# Substitutions in an antibody Fv against the minor tail protein

The target was the minor tail protein: MLVRHVAVFDEFGNVHTFGPGDDVPGWARILITNPSVWDRVAESAEDDGPPPRSGKGSGEGPWRAYAAQKGVDVSEADGREEIIALLQAAGVSVE

The starting Fv, with its heavy chain (HC) and light chain (LC) each numbered sequentially: VH: EVQLQESGPSLVKPSQTLSLTCSVTGDSITSGFWNWIRKFPGNKLEYMGYIFYTGNTNYSPSLKSRISITRDTSKNQHYLQLNSVTSEDTATYYCASQRIRNSEGLRYWGQGTTLTVSS VL: DIVMTQSHKFMSTSVGHRVSITCKASQDVSFVVAWYQQKPGQSPKLLIYWADNRATGVPDRFTGSGSGTDFTLTISNVQSEDLADYFCQQGWSNSRTFGGGTKLEIK

Here is the predicted structure of the unmutated complex.
Amino acid sequence: MLVRHVAVFDEFGNVHTFGPGDDVPGWARILITNPSVWDRVAESAEDDGPPPRSGKGSGEGPWRAYAAQKGVDVSEADGREEIIALLQAAGVSVE
Amino acid sequence: EVQLQESGPSLVKPSQTLSLTCSVTGDSITSGFWNWIRKFPGNKLEYMGYIFYTGNTNYSPSLKSRISITRDTSKNQHYLQLNSVTSEDTATYYCASQRIRNSEGLRYWGQGTTLTVSS
Amino acid sequence: DIVMTQSHKFMSTSVGHRVSITCKASQDVSFVVAWYQQKPGQSPKLLIYWADNRATGVPDRFTGSGSGTDFTLTISNVQSEDLADYFCQQGWSNSRTFGGGTKLEIK
Repeated sequence: MLVRHVAVFDEFGNVHTFGPGDDVPGWARILITNPSVWDRVAESAEDDGPPPRSGKGSGEGPWRAYAAQKGVDVSEADGREEIIALLQAAGVSVE
Repeated sequence: EVQLQESGPSLVKPSQTLSLTCSVTGDSITSGFWNWIRKFPGNKLEYMGYIFYTGNTNYSPSLKSRISITRDTSKNQHYLQLNSVTSEDTATYYCASQRIRNSEGLRYWGQGTTLTVSS
Repeated sequence: DIVMTQSHKFMSTSVGHRVSITCKASQDVSFVVAWYQQKPGQSPKLLIYWADNRATGVPDRFTGSGSGTDFTLTISNVQSEDLADYFCQQGWSNSRTFGGGTKLEIK
């Protein structure tokens, strides 16, 4: 669940804040895409390690999915290399 | 890459209407908040208002009798109109965007356009 | 309307030093405060959001703190490129008011 305080804005621009221990309604949950504000989210699948650097499965999409699995916010990254840099800065394996 | 660019006249006479365009590339204005801010010659920033992706608007109380923010989603542009301008409206005008997801603040800014109100 | 007050319009420091810029809200704004940097000839740049979160690409020498009414932007190990105007902004109300700004000069 949340490990820090967050702010979201509804469709009318009104601010809503949530923190640790709060129930986050569905409409707000989908707006809070930074994995670092949640505790460990849904590592229900086996950890297969990072995507490959070349060939099938090496694209930006698989790397974004890997970042989400590891709880690292890469929503601001432009392209695979920036995603990898953010993962490295967060101490997440990229090899 | 998301880019915003303001355009419009650099000089407007008192009592006229100021009209500015913000052109957005690299993202669609059908998400987030699309804002106008101005910086006065004394280096003070004033938040003017926004148009939300739904079309809802909100304006600074000090401007709401004179301001209108609109959009054209097919052109990916939003617009500022300020009526009955005076020399006090001389400023550099910025458009800026705030994302709806991970809504961190005014993340992307245009370069700004300086508008002078003078006879 | 919520007034954001930056009590120092100007501050001067030297490279390698530490400076703190303050911002006081006229009413409780929770943690919904952002800080912006505007270097000469440039557009404002988001530094800090939600009082203490650094925006992507912002050096870790910039830190934010505070909640409620009292907020601080601290720049440690000041660099010559930190010459700029610094503004706080509350996002708690729809007026989203900016502070009056603090110009940081580097000797």

However plausible they look, all structures and binding effects described here were computed, not measured.

## 1. LC Phe31→Thr

LC Phe31→Thr gave a predicted loss against the starting design, which remained the incumbent. The CDR-L1 ring had rested on target His5, Val6, Ala7 and Thr17, and threonine was probably too small to cover that patch. The mutant could not be placed with confidence.

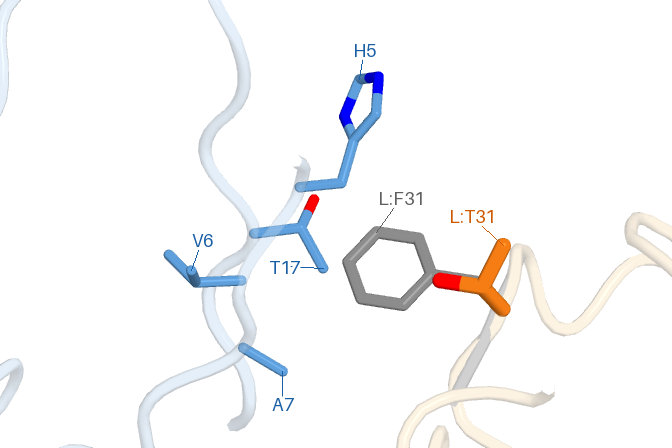
LC Phe31→Thr laid onto the earlier pose, with the old side chain gray, the new one orange, and target His5, Val6, Ala7 and Thr17 blue. Each close-up shows one of several predicted models, with close polar atoms joined by dashes; only those that persist from model to model count as bonds in the text.

## 2. HC Arg99→Glu

HC Arg99→Glu left predicted binding about the same and was not kept. Reversing this CDR-H3 charge removed a salt bridge to target Glu76, and HC Arg107 lost its own bridge to that residue. The pose shifted, and a new hydrogen bond from HC Thr54 to the backbone of target Glu11 may have compensated.

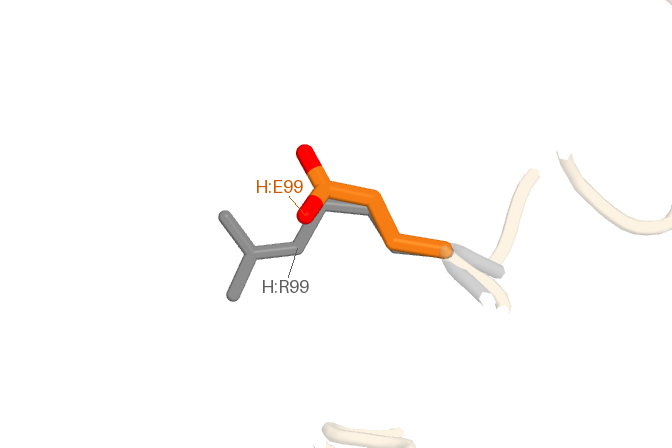
HC Arg99→Glu, with the old binder laid onto the new pose.

## 3. LC Trp92→Tyr

With LC Trp92→Tyr the prediction hardly moved, so tryptophan stayed. Its CDR-L3 indole had packed against target Val15, which tyrosine only grazed. LC Val32 also left that valine, and LC Arg96 lost its hydrogen bond to the backbone of target Gly13, apparently at little cost.

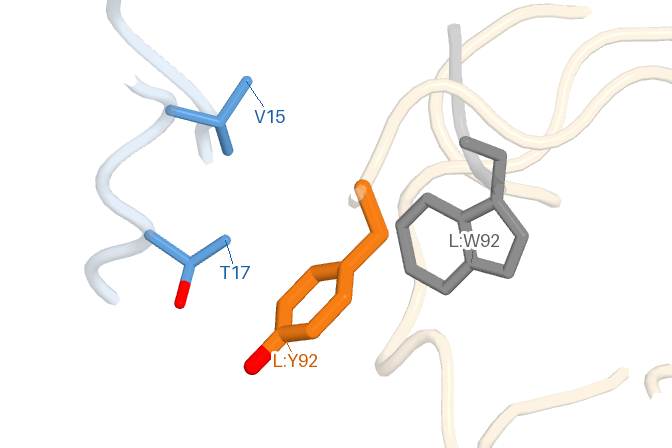
LC Trp92→Tyr beside target Val15 and Thr17.

## 4. HC Asn102→Ser

HC Asn102→Ser was expected to hurt and was dropped. This CDR-H3 asparagine had made a backbone-to-backbone hydrogen bond with target Leu31, with further bonds to target Thr33, Asn34 and Ser75. The mutant had no reliable pose, but serine was plausibly too short to sustain that network.

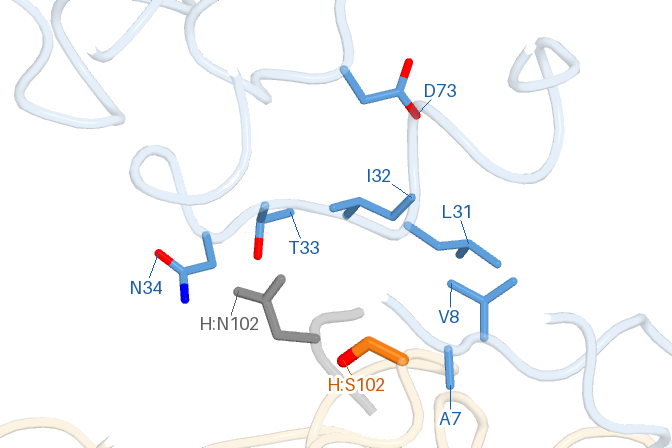
HC Asn102→Ser among target residues including Leu31, Ile32, Thr33 and Asn34.

## 5. HC Arg107→His

HC Arg107→His was predicted to be neutral, and the incumbent stood. Histidine at this CDR-H3 position gave up the salt bridge to target Glu76 and found no lasting partner. As with the second mutant, that bridge looked dispensable, perhaps because water competes well for such charges.

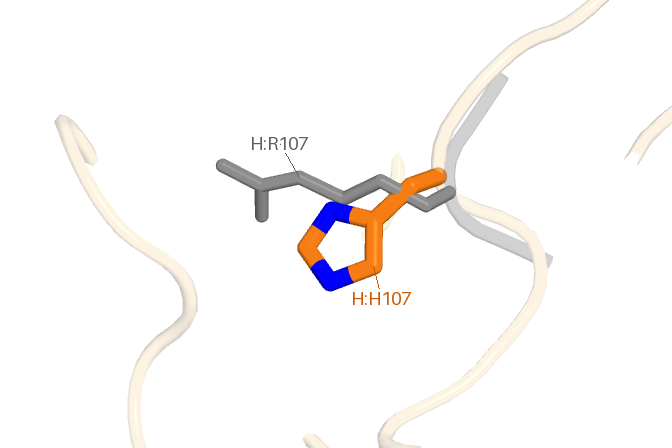
HC Arg107→His, with the previous binder superposed on the new pose.

## 6. HC Tyr50→Leu

No appreciable change was predicted for HC Tyr50→Leu, which was set aside. The CDR-H2 tyrosine had hydrogen-bonded to the backbone of target Phe12, whereas leucine made no steady contact. HC Asn58 picked up a bond to the same residue's backbone, possibly covering the loss.

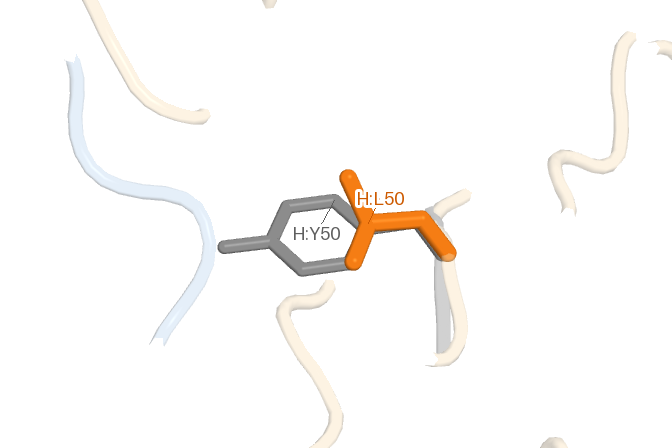
HC Tyr50→Leu, with the old binder overlaid on the new pose.

## 7. HC Ile100→Met

HC Ile100→Met brought a predicted gain and became the incumbent. Isoleucine had packed against target Leu31, while methionine reached target Phe9 as well. A longer, unbranched side chain in CDR-H3 probably fitted this hydrophobic surface better. The gain came although HC Asn102 lost packing on target Thr33 and LC Arg96 lost its bond to target Gly13.

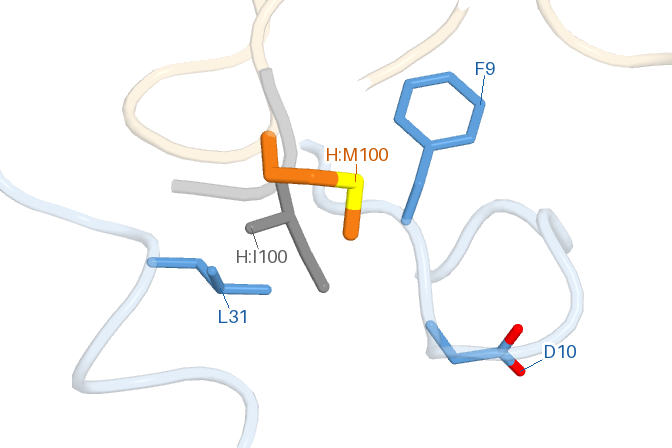
HC Ile100→Met with target Phe9, Asp10 and Leu31.

## 8. LC Arg96→Ile

LC Arg96→Ile produced a large predicted loss and was rejected. By then this CDR-L3 arginine only brushed target Phe9, and the mutant gave no trustworthy pose, so the contacts did not explain the result. The arginine may have supported neighboring loops where the two chains meet.

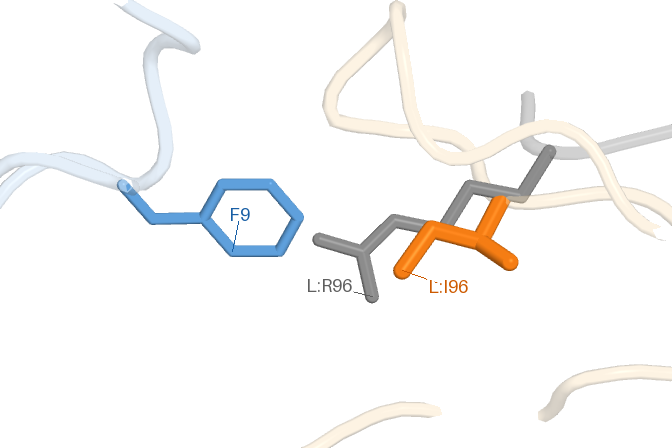
LC Arg96→Ile near target Phe9.

## 9. LC Asn94→Leu

LC Asn94→Leu was expected to hurt, leaving the incumbent in place. The CDR-L3 asparagine had lightly touched target Gly13 and Asn14, and leucine packed against the glycine. Closer contact was evidently not enough, perhaps because this partly polar spot suited an amide better.

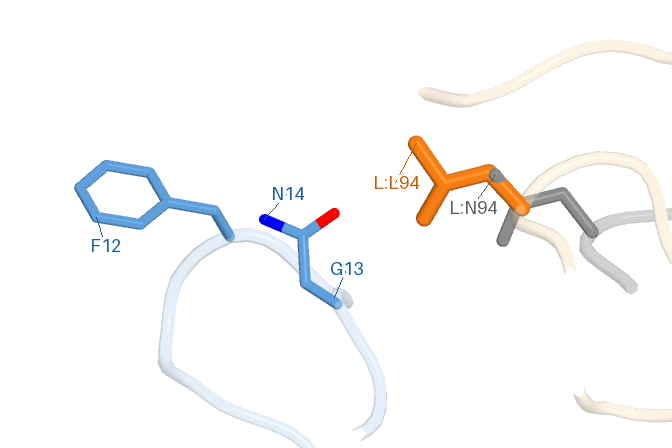
LC Asn94→Leu alongside target Phe12, Gly13 and Asn14.

## 10. HC Ser103→Ile

For HC Ser103→Ile the predicted loss was large, and serine was retained. This small CDR-H3 residue had sat against target Phe9. A bulky, β-branched replacement may not have fitted, though the mutant's placement was too uncertain to show a clash.

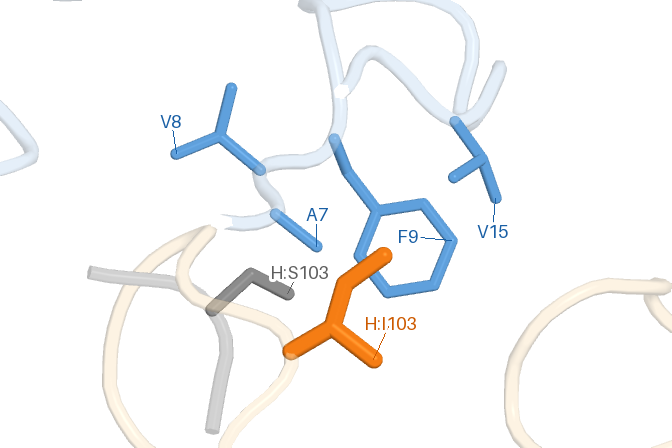
HC Ser103→Ile facing target Ala7, Val8, Phe9 and Val15.

## 11. HC Asn102→Asp

HC Asn102→Asp was expected to help and was carried forward with HC Met100. In the incumbent, asparagine had retained only its backbone bond to target Leu31 and packing on target Asn34. Aspartate kept both, restored hydrogen bonds to the backbone of target Thr33 and Asn34, and again bonded to and packed against the threonine side chain.

A carboxylate is a good acceptor for backbone amides and hydroxyls. Together with the serine mutant, this suggested that the site needed both reach and hydrogen-bond acceptors.

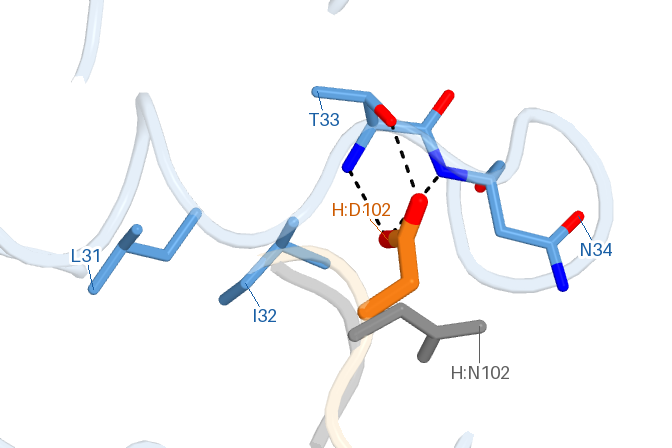
HC Asn102→Asp with target Leu31, Ile32, Thr33 and Asn34, the old binder laid onto the new pose.

## 12. LC Gly91→Leu

LC Gly91→Leu yielded a predicted gain and joined the two HC substitutions in the incumbent. Glycine had skimmed target Phe9 and Val15, and leucine barely reached the former, so direct packing offered no explanation.

Elsewhere, the LC Asp52 backbone gained a hydrogen bond to target Arg4, LC Asn53 bonded to the backbone of target His5, and HC Ser103 stopped packing on target Phe9. Added bulk in CDR-L3 may have adjusted how the surrounding loops sat.

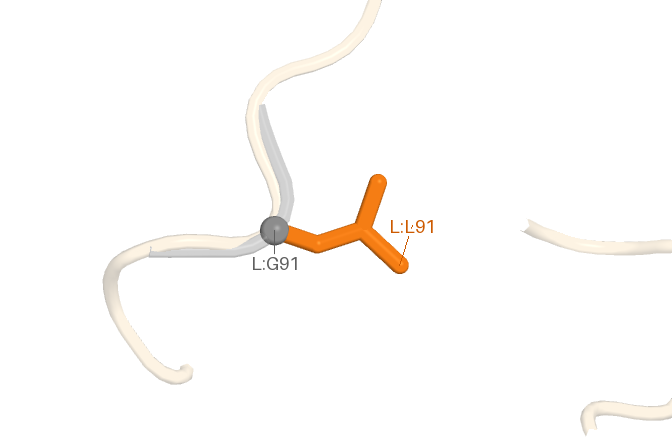
A close-up of LC Gly91→Leu.

## 13. HC Asn58→Tyr

HC Asn58→Tyr made no real difference to the prediction and was not adopted. Neither residue at this CDR-H2 position held a steady target contact. HC Gln98 came off target Phe9 and LC Asn53 lost its bond to target His5, without evident penalty.

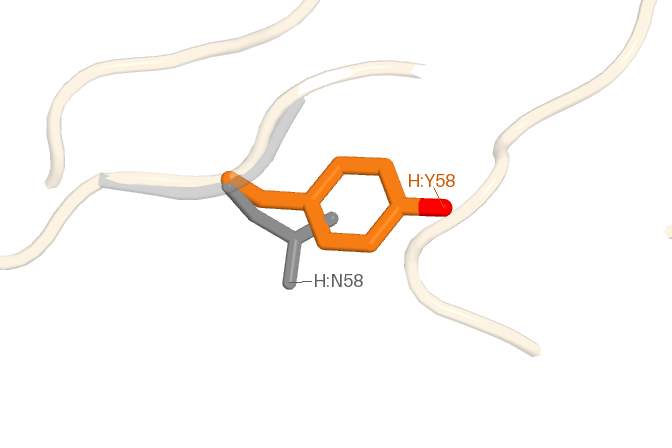
HC Asn58→Tyr, with the earlier binder superposed on the new pose.

## 14. LC Asp52→Ser

Predicted binding stayed level with LC Asp52→Ser, and the incumbent held. The CDR-L2 aspartate had engaged target Arg4 through a salt bridge and its own backbone. Serine kept neither contact, and LC Asn53 also released that arginine, suggesting that these bonds contributed little overall.

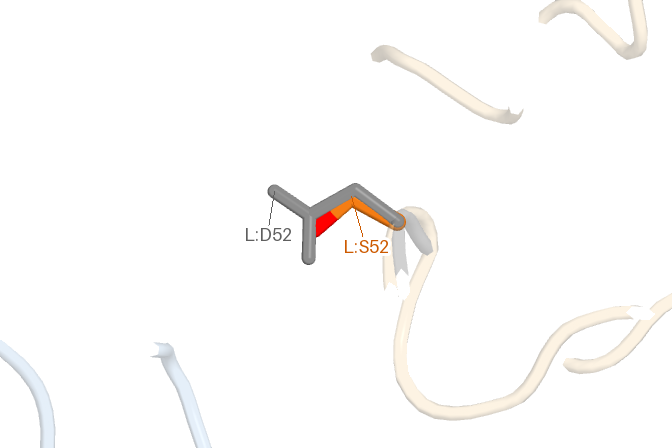
LC Asp52→Ser, with the old binder placed on the new pose.

## 15. LC Asp52→Gly

LC Asp52→Gly came out about even in the prediction, so aspartate remained. The same contacts with target Arg4 disappeared, as did the packing of HC Gln98 on target Phe9. With both replacements tolerated, bonding to that arginine seemed unlikely to explain the gain from LC Leu91.

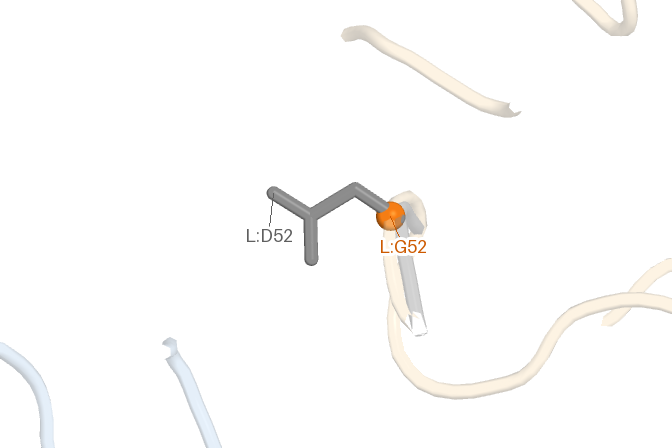
LC Asp52→Gly, with the previous binder overlaid on the new pose.

## 16. HC Phe33→Gln

HC Phe33→Gln led to a predicted loss and was discarded. The CDR-H1 ring had covered target Phe9 and Gly13, but glutamine kept only the first. HC Phe52 lost target Phe12 and LC Asp52 lost target Arg4, while HC Ser103 regained target Phe9. Since the arginine contacts had looked expendable, reduced aromatic packing was the likelier cause.

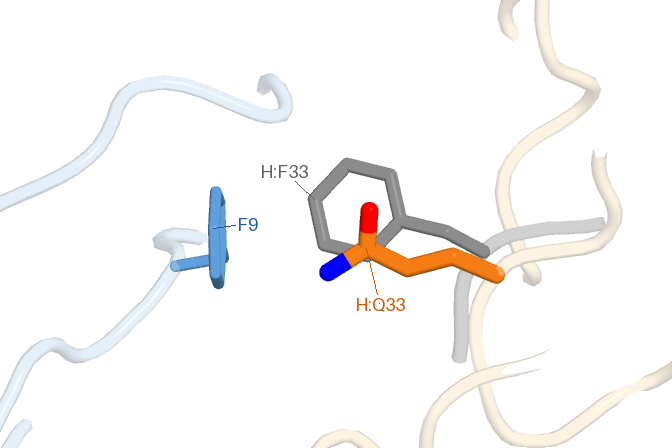
HC Phe33→Gln beside target Phe9, with the old binder laid onto the new pose.

## The final design and what the target wants

The best design was HC Ile100→Met + HC Asn102→Asp + LC Gly91→Leu, a large predicted gain over the start, with an interface modelled at moderate confidence.

Final sequence: VH: EVQLQESGPSLVKPSQTLSLTCSVTGDSITSGFWNWIRKFPGNKLEYMGYIFYTGNTNYSPSLKSRISITRDTSKNQHYLQLNSVTSEDTATYYCASQRMRDSEGLRYWGQGTTLTVSS VL: DIVMTQSHKFMSTSVGHRVSITCKASQDVSFVVAWYQQKPGQSPKLLIYWADNRATGVPDRFTGSGSGTDFTLTISNVQSEDLADYFCQQLWSNSRTFGGGTKLEIK

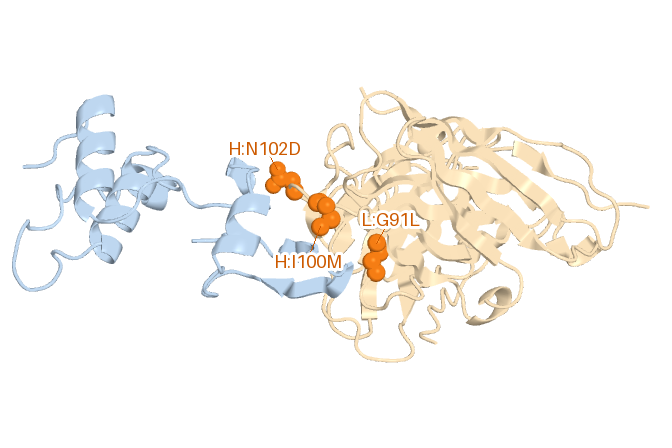
The final complex, with the target pale blue, the binder pale orange and side chains differing from the start as orange spheres.

The predictions favored hydrophobic cover over the target's strands: aromatic rings at HC 33 against target Phe9 and Gly13 and at LC 31 against target His5, Val6 and Thr17, plus a flexible methionine at HC 100 reaching target Phe9. LC 92 tolerated either tryptophan or tyrosine, while HC Phe52 and LC Trp50 added packing but went untested.

The target's Thr33–Asn34 loop was best served by aspartate at HC 102. The predictions also preferred a small serine at HC 103, and leucine at LC 91 and arginine at LC 96 despite their scant direct contact.

Salt bridges to target Glu76 and Arg4 appeared optional. The changes to avoid, by these predictions, were trading the rings at HC 33 or LC 31 for smaller polar groups, shortening HC 102, and putting branched hydrophobic residues at HC 103, LC 94 or LC 96.